Q: What is the target?

A: A response regulator receiver domain-containing protein from Hydrobacter penzbergensis, possibly just one domain of it. The site spans a helix near the start of the chain and a loop leading into a helix near its end.

Q: The target sequence is MTVNILIADDDEVMLQIIRSVLSRGKGFQLFIARNGKEAIQIKEKNKIDLVITDLMMPYANGFEVISAFRRDPETAGVPVVIVSSIGNEEAVIEGFKLGADDFIQKPIQVGEFMSRINRLLAKSSTNLP

The starting binder, a nanobody, is QVQLQESGGGLVQAGDSLRLSCAASGRTFSLNFMGWFRQAPGKEREFVAASDNAEFYADSVKGRFTISRNNAKNTVYLQMNSLKPEDTAVYYCVAAKLDSSGYDTVYDLIYYWGQGTQVTVSS

Here is the predicted structure of the unmutated complex.
């Protein structure tokens, strides 16, 4: 069964590297959004099992992404991870208030990233109704 | 550190081909990811192609561009066929240092840029 992961961030180099890292594992499919508007469009057209979003993006920011997932009953239970730069603590706290499940600080450490993703995916299987 | 040197750019006419090269030097052990981005005048830098365990392409270049690499030389190539004026840009090599597993918790996600090579496609 393929696990569909949406990553939203305006650093496309980072996104392409993460796509490469995830493709080494089996059973992942990665959807890449370079801004919040693309992320919401992908959500509307695909079943997404986990979201990774930066907070500060053009057009629609990461807060709007979190809110869009939480407002829709079909996606309200999807795990959401914030990726943020140092010094953005207030924005991260606001993201948690909107319903984010975890946070990863930039620059990403690949091992930590994979461990947190796998843990959240395991938890989402127990959160099904 | 890692240094990236692009070569092979130039001025060509629409329909022509070019082959770009990017050689990595310095402390280059385990450069698992290598790829290409480009930036046209007045536009944001955009993804072109990347190579790791598989090859990935931007939709605008699929079927026309082919990425390949020589791991023994730490070199990545971009074969660009059927060039269009829209392909005019500075092409940048990018590389990331990952361990062989790709899951080493000691490494930050760090990537390196080349200096860029100009590709100009005239009508």
């Amino acid at each position: 069964m393929t696990v569909n992961i949406l990553i939203a961030d305006d650093d496309e180099v980072m996104l392409q590297i993460i796509r490469s890292v995830l493709s080494r594992g089996k059973g992942f499919q990665l959807f890449i959004a370079r801004n919040g508007k693309e992320a919401i469009q992908i959500k509307e057209k695909n079943k997404i099992d986990l979201v990774i979003t930066d907070l500060m993006m053009p057009y629609a920011n990461g807060f709007e992404v979190i809110s869009a997932f939480r407002r829709d009953p079909e996606t309200a239970g999807v795990p959401v991870v914030i990726v943020s730069s140092i010094g953005n603590e207030e924005a991260v706290i606001e993201g948690f208030k909107l319903g984010a499940d975890d946070f990863i600080q930039k620059p990403i450490q690949v091992g930590e990233f994979m461990s947190r993703i796998n843990r959240l995916l395991a938890k989402s299987s127990t959160n099904l109704p | 550190q890692v240094q990236l040197q692009e070569s092979g750019g130039g001025l060509v006419q629409a329909g022509d081909s070019l082959r770009l090269s990017c050689a990595a030097s310095g402390r280059t052990f385990s450069l698992n990811f290598m790829g290409w981005f480009r930036q046209a005048p007045g536009k944001e830098r955009e993804f072109v192609a990347a190579s790791d365990n598989a090859e990935f392409y931007a939709d605008s270049v699929k079927g026309r561009f082919t990425i390949s690499r020589n791991n023994a030389k730490n070199t990545v190539y971009l074969q660009m066929n059927s060039l269009k004026p829209e392909d005019t840009a500075v092409y940048y090599c990018v590389a990331a240092k990952l361990d062989s597993s790709g899951y080493d918790t000691v490494y930050d996600l760090i990537y390196y840029w080349g200096q860029g090579t100009q590709v100009t496609v005239s009508s």

How should I read the results?

A: All structures and outcomes come from prediction, so real binding may differ. Numbering runs sequentially along each chain, without an antibody scheme. Replacements are always in the binder, and each round is compared with the incumbent, the best design so far.

Q: Round 1 tries V94A and Y107K in CDR3. What do those residues touch?

A: V94 rests on target V13, while Y107 grazes target I108, Q109 and V110. The variant is far inferior by the score, with no reliable pose. Alanine may leave a gap over V13, but either replacement could be responsible.

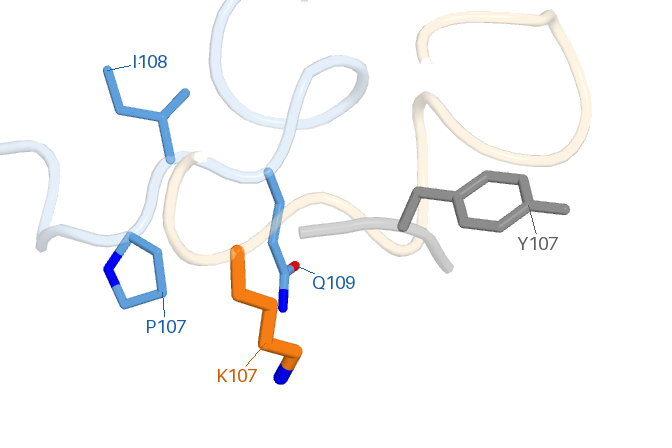
Y107K overlaid on the earlier pose near target P107, I108 and Q109, with the old side chain gray, the new orange and target residues blue. These views use one predicted model apiece and draw its polar contacts as dashes; the text counts only contacts that most of the models share.

Q: Round 2: F33L, D104N and Y111E?

A: F33, in CDR1, covers target Q16, I17 and S20, and D104 has no lasting contact. Y111 hydrogen-bonds to target D11 and lies against V13 and I17. By the score this is far inferior, and its placement is uncertain. Glutamate plausibly suits neither the acidic D11 nor its hydrophobic neighbors.

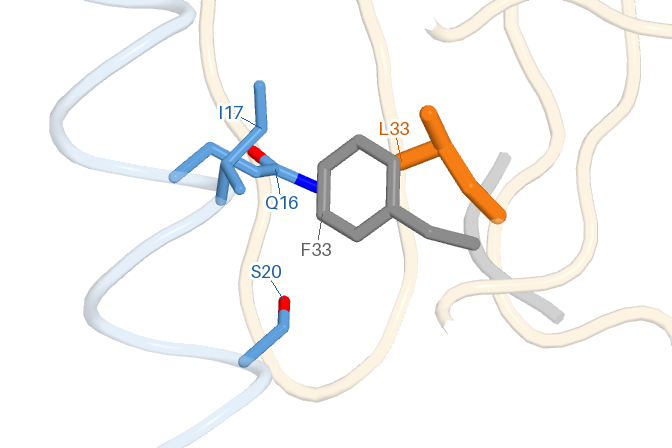
F33L beside target Q16, I17 and S20.

Q: What about F56I with Y107L in round 3?

A: F56, in CDR2, lies across target R19, S20 and S23; Y107 only brushes the target loop. The result is inferior by the score. The pose shifts: I56 misses S23, L107 reaches target M14, and binder L109 leaves target I17 and I108. That lost hydrophobic packing may be the cost.

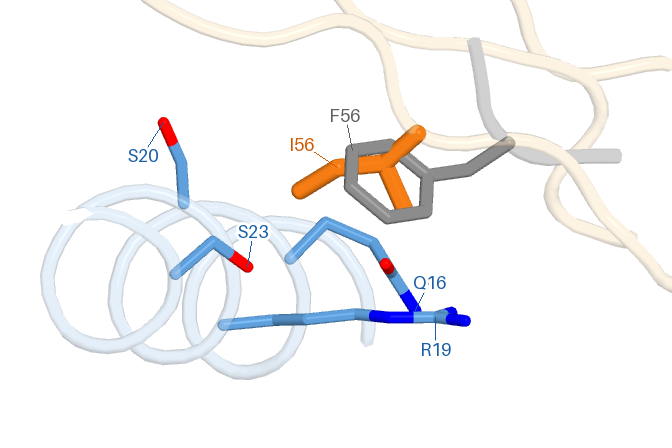
F56I with target Q16, R19, S20 and S23.

Q: Round 4 combines N53I, F56I and S100G.

A: N53 and S100 skim target R24, and F56 covers target R19, S20 and S23. This is far inferior by the score, without a dependable pose. Both F56I variants fall behind, hinting that the flat ring matters, though neither isolates it.

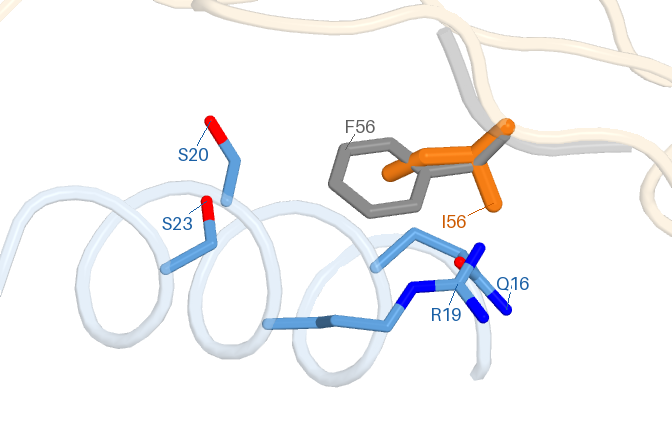
F56I overlaid on the earlier pose near target Q16, R19, S20 and S23.

Q: And F33M with L109A in round 5?

A: F33 sits on the target's early helix. L109 nestles among target M14, I17 and I108, its backbone hydrogen-bonding to I108's. The pair proves far inferior by the score, and no clear pose emerges. Alanine probably underfills that hydrophobic patch, though losing F33 may also hurt.

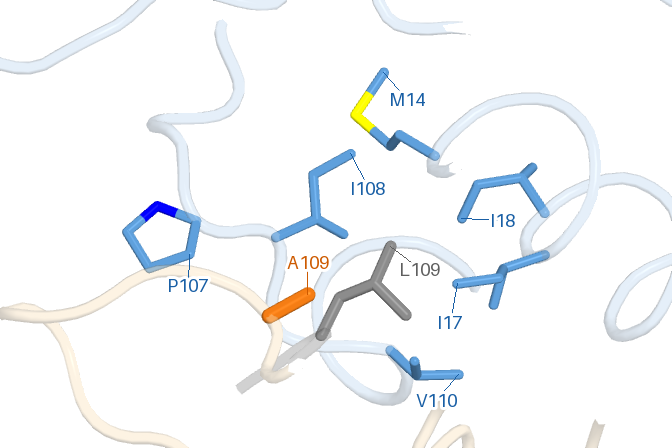
L109A overlaid on the earlier pose near target M14, I17 and I108.

Q: Round 6 makes D99A and Y103A.

A: D99 grazes target R24, and Y103 leans on target M114. The design is inferior by the score. A99 meets target Q109, but A103 has no stable partner, and binder D52 stops packing against target S20. The new contact seemingly cannot offset the losses.

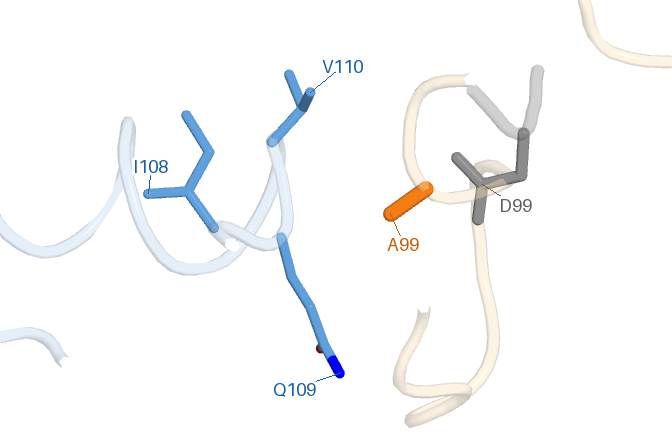
D99A near target I108, Q109 and V110, with the old binder overlaid on the new pose.

Q: How do V106D and Y107H fare in round 7?

A: V106 has no regular partner, and Y107 skims target I108, Q109 and V110. This variant is superior by the score and becomes the incumbent. D106 packs against target Q109 and G111 and hydrogen-bonds to the backbone of G111 and E112, while H107 remains peripheral. Aspartate suits the exposed backbone NH groups at a helix's start, a likely explanation, although the replacements come together.

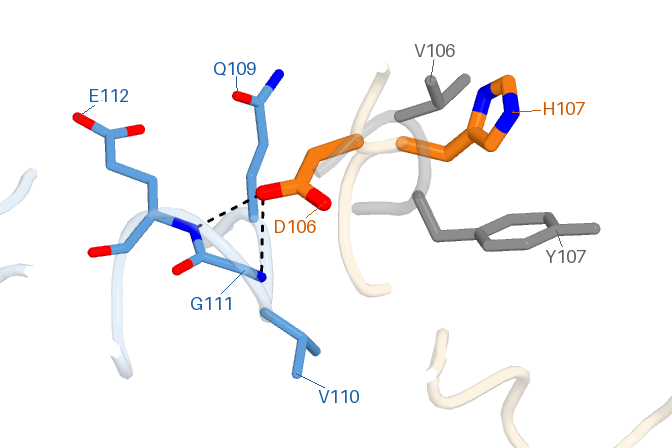
V106D and Y107H beside target Q109, V110, G111 and E112.

Q: Round 8: L98G and L109Q?

A: L98 now touches target V21 and R24, and L109 occupies the patch at target M14, I17 and I108. The outcome is far inferior by the score, with no trustworthy pose. Removing one leucine side chain and making another polar presumably sacrifices too much hydrophobic contact.

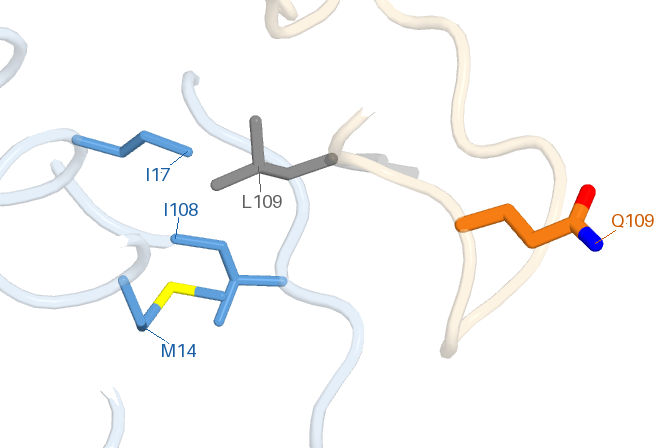
L109Q overlaid on the earlier pose near target M14, I17 and I108.

Q: Round 9 brings N53R, D99E and S100A.

A: N53 packs against target R24, D99 makes a backbone hydrogen bond with it, and S100 is unengaged. By the score, the trio is far inferior. The binder docks differently, with R53 on target Q109 and neither E99 nor A100 holding a contact. Repulsion between R53 and R24 might contribute.

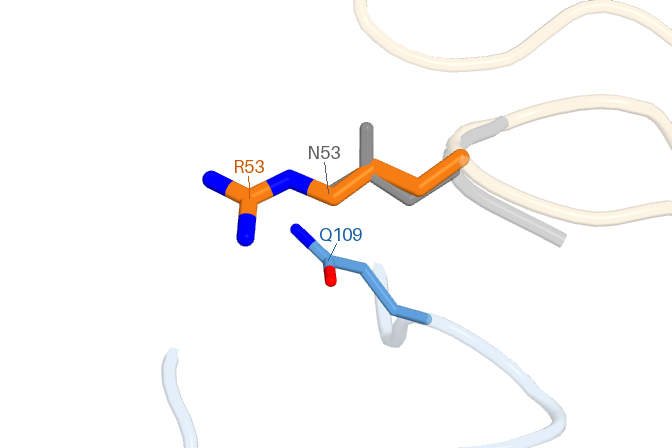
N53R near target Q109, with the old binder overlaid on the new pose.

Q: What happens with D52W and L98Y in round 10?

A: D52 hydrogen-bonds to target S20 and forms a salt bridge with R24; L98 meets target V21 and R24. The variant is far inferior by the score and finds no convincing pose. Tryptophan cannot keep the salt bridge, and two large rings may crowd the helix.

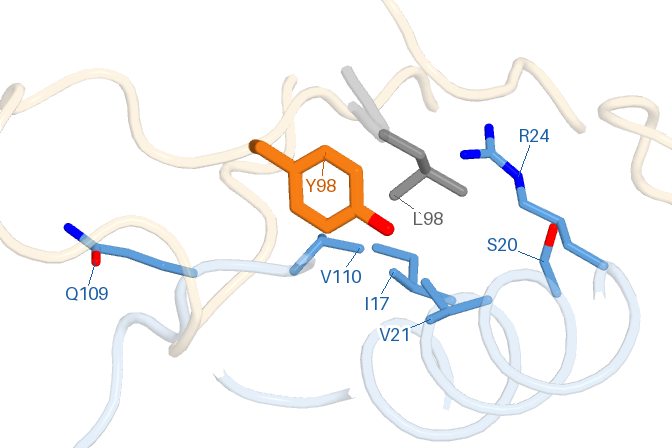
L98Y overlaid on the earlier pose near target S20, V21 and R24.

Q: Round 11 tries L98T, S100F and Y111V.

A: L98 lies on target V21 and R24, S100 is free, and Y111 contacts target D11, V13 and I17. The combination is superior by the score, and all three carry forward. T98 hydrogen-bonds to target S20 while touching V21, F100 covers target V110 and G111, and V111 keeps only target I17. Binder H107 also gains a backbone hydrogen bond with target V110. The added bonds and packing probably outweigh the lost tyrosine contacts, but the credit cannot be divided.

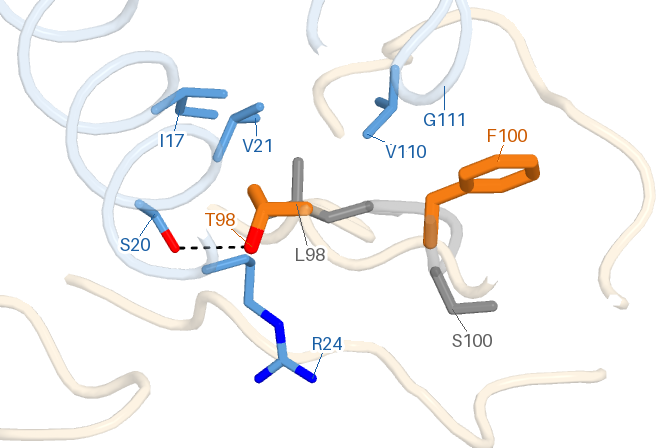
L98T and S100F with target S20, V21, V110 and G111.

Q: Round 12: T98V and L109I?

A: T98 bonds to target S20. L109 packs against target I17, I108 and V110, with its backbone bond to I108. This comes out far inferior by the score. V98 makes only glancing contact, I109 keeps the packing without the backbone bond, and binder F100 moves toward target S20, V21 and R24. Valine resembles threonine without the hydroxyl, so that missing group is one suspect.

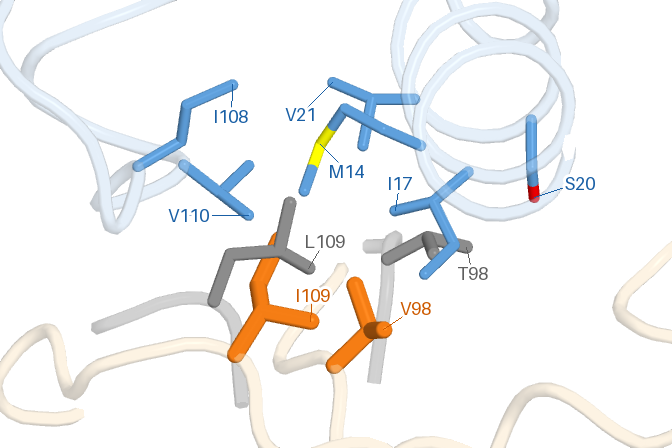
L109I and T98V with target I17, S20, V21, I108 and V110.

Q: And T98I with D106Y in round 13?

A: T98 engages target S20 and V21, while D106 bonds to the backbone of target V110, G111 and E112. The pair is far inferior by the score, leaving the pose unresolved. Both replacements remove small hydrogen-bonding side chains, and either loss could explain it.

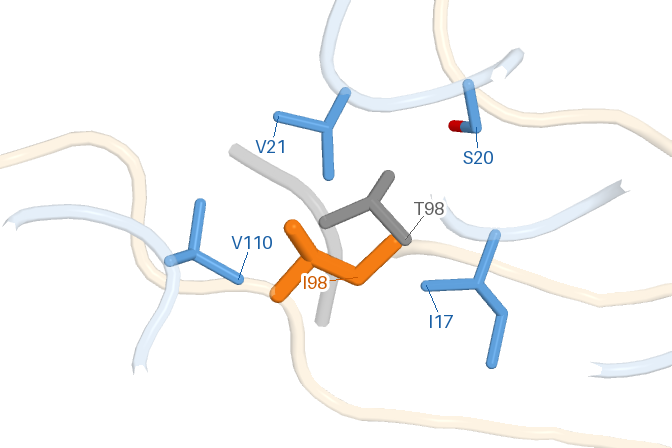
T98I beside target I17, S20, V21 and V110.

Q: Round 14 pairs N53V with F100V.

A: N53 hydrogen-bonds to target R24, and F100 covers target V110 and G111. The result is about level by the score, so the incumbent stays. V53 touches target S23 and R24, V100 retains V110, and binder D99 gains a salt bridge with R24. Both positions seem tolerant, unless gains and losses cancel.

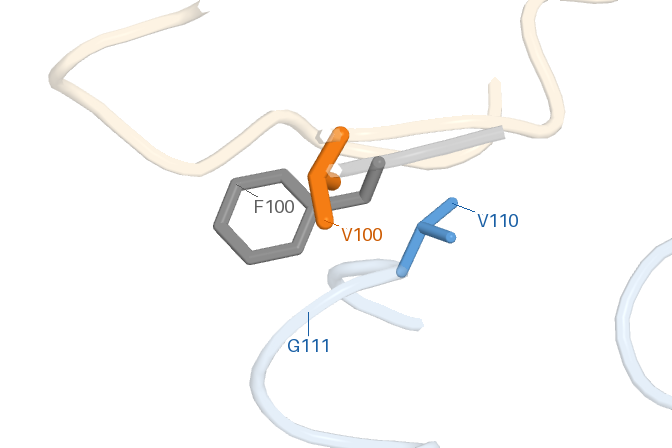
F100V beside target V110 and G111.

Q: What about D108P and L109I in round 15?

A: D108 grazes target P107, I108 and Q109, while L109 holds target I17, I108 and V110. By the score this design is superior, and it takes over as incumbent. P108 packs against P107 and Q109, and I109 preserves leucine's contacts, including the backbone bond. Proline may stiffen CDR3 in a suitable shape. Isoleucine's acceptance here also points toward T98V as round 12's problem.

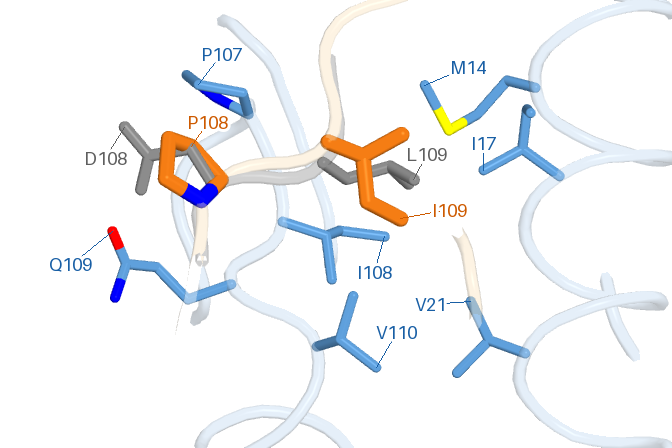
L109I and D108P with target I17, P107, I108, Q109 and V110.

Q: Round 16: N53I and T98V?

A: N53 brushes target S23 and R24; T98 touches target I17, S20 and V21 and bonds to S20. The variant is far inferior by the score. I53 packs against R24, but V98 hardly engages, and binder D52 loses a salt bridge with target R19. Every replacement of T98 accompanies a large drop, suggesting its hydroxyl matters.

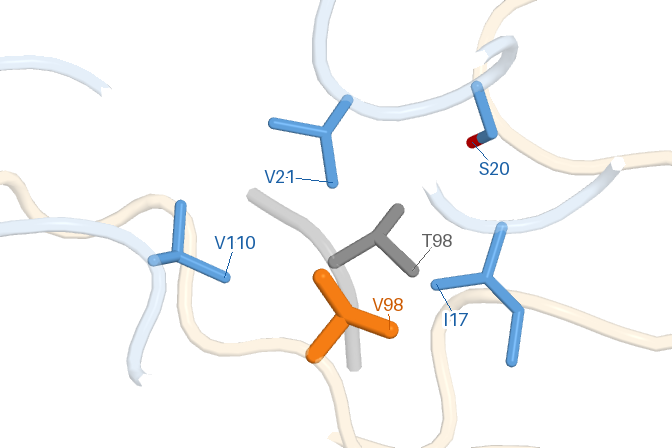
T98V beside target I17, S20, V21 and V110.

Q: Round 17 makes P108S and I109D.

A: P108 rests on target P107 and Q109, and I109 on target I17, I108 and V110. The change is far inferior by the score. Neither new residue keeps a contact, and binder D106 loses its bonds to the backbone of target V110 and G111. Burying aspartate in a hydrophobic patch is probably costly.

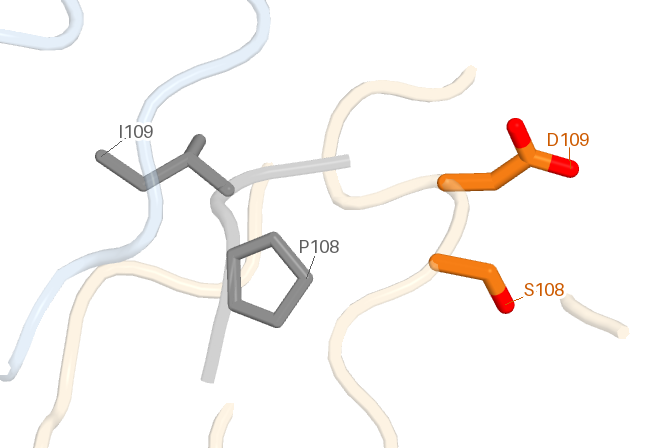
I109D and P108S, with the old binder overlaid on the new pose.

Q: Which design is best overall?

A: Round 15's, which is far superior to the start by the score and has a confidently predicted interface. It carries L98T, S100F, V106D, Y107H, D108P, L109I and Y111V.

Its sequence is QVQLQESGGGLVQAGDSLRLSCAASGRTFSLNFMGWFRQAPGKEREFVAASDNAEFYADSVKGRFTISRNNAKNTVYLQMNSLKPEDTAVYYCVAAKTDFSGYDTDHPIIVYWGQGTQVTVSS

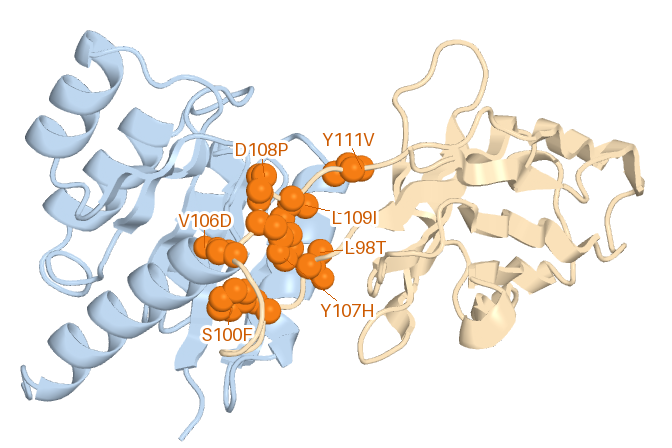
The final complex, with the target pale blue, the binder pale orange and changed side chains as orange spheres.

Q: What does this target want from a binder?

A: The predictions favor a CDR3 that bridges both parts of the site. That means leucine or isoleucine at binder 109 against target I17, I108 and V110, aspartate at 106 for the backbone of target V110 to E112, and threonine at 98 for target S20. Proline suits binder 108, and phenylalanine or valine suits 100, over target V110.

Along the early helix, they favor keeping binder F33, F56 and the framework aromatics F37, F47 and W113 for packing, with acidic D52 near target R19 and S20.

They disfavor tiny, polar or charged side chains at binder 109, losing the hydroxyl at 98, and bulky rings at 52 or 106. Since replacements always come in groups, each preference remains an inference.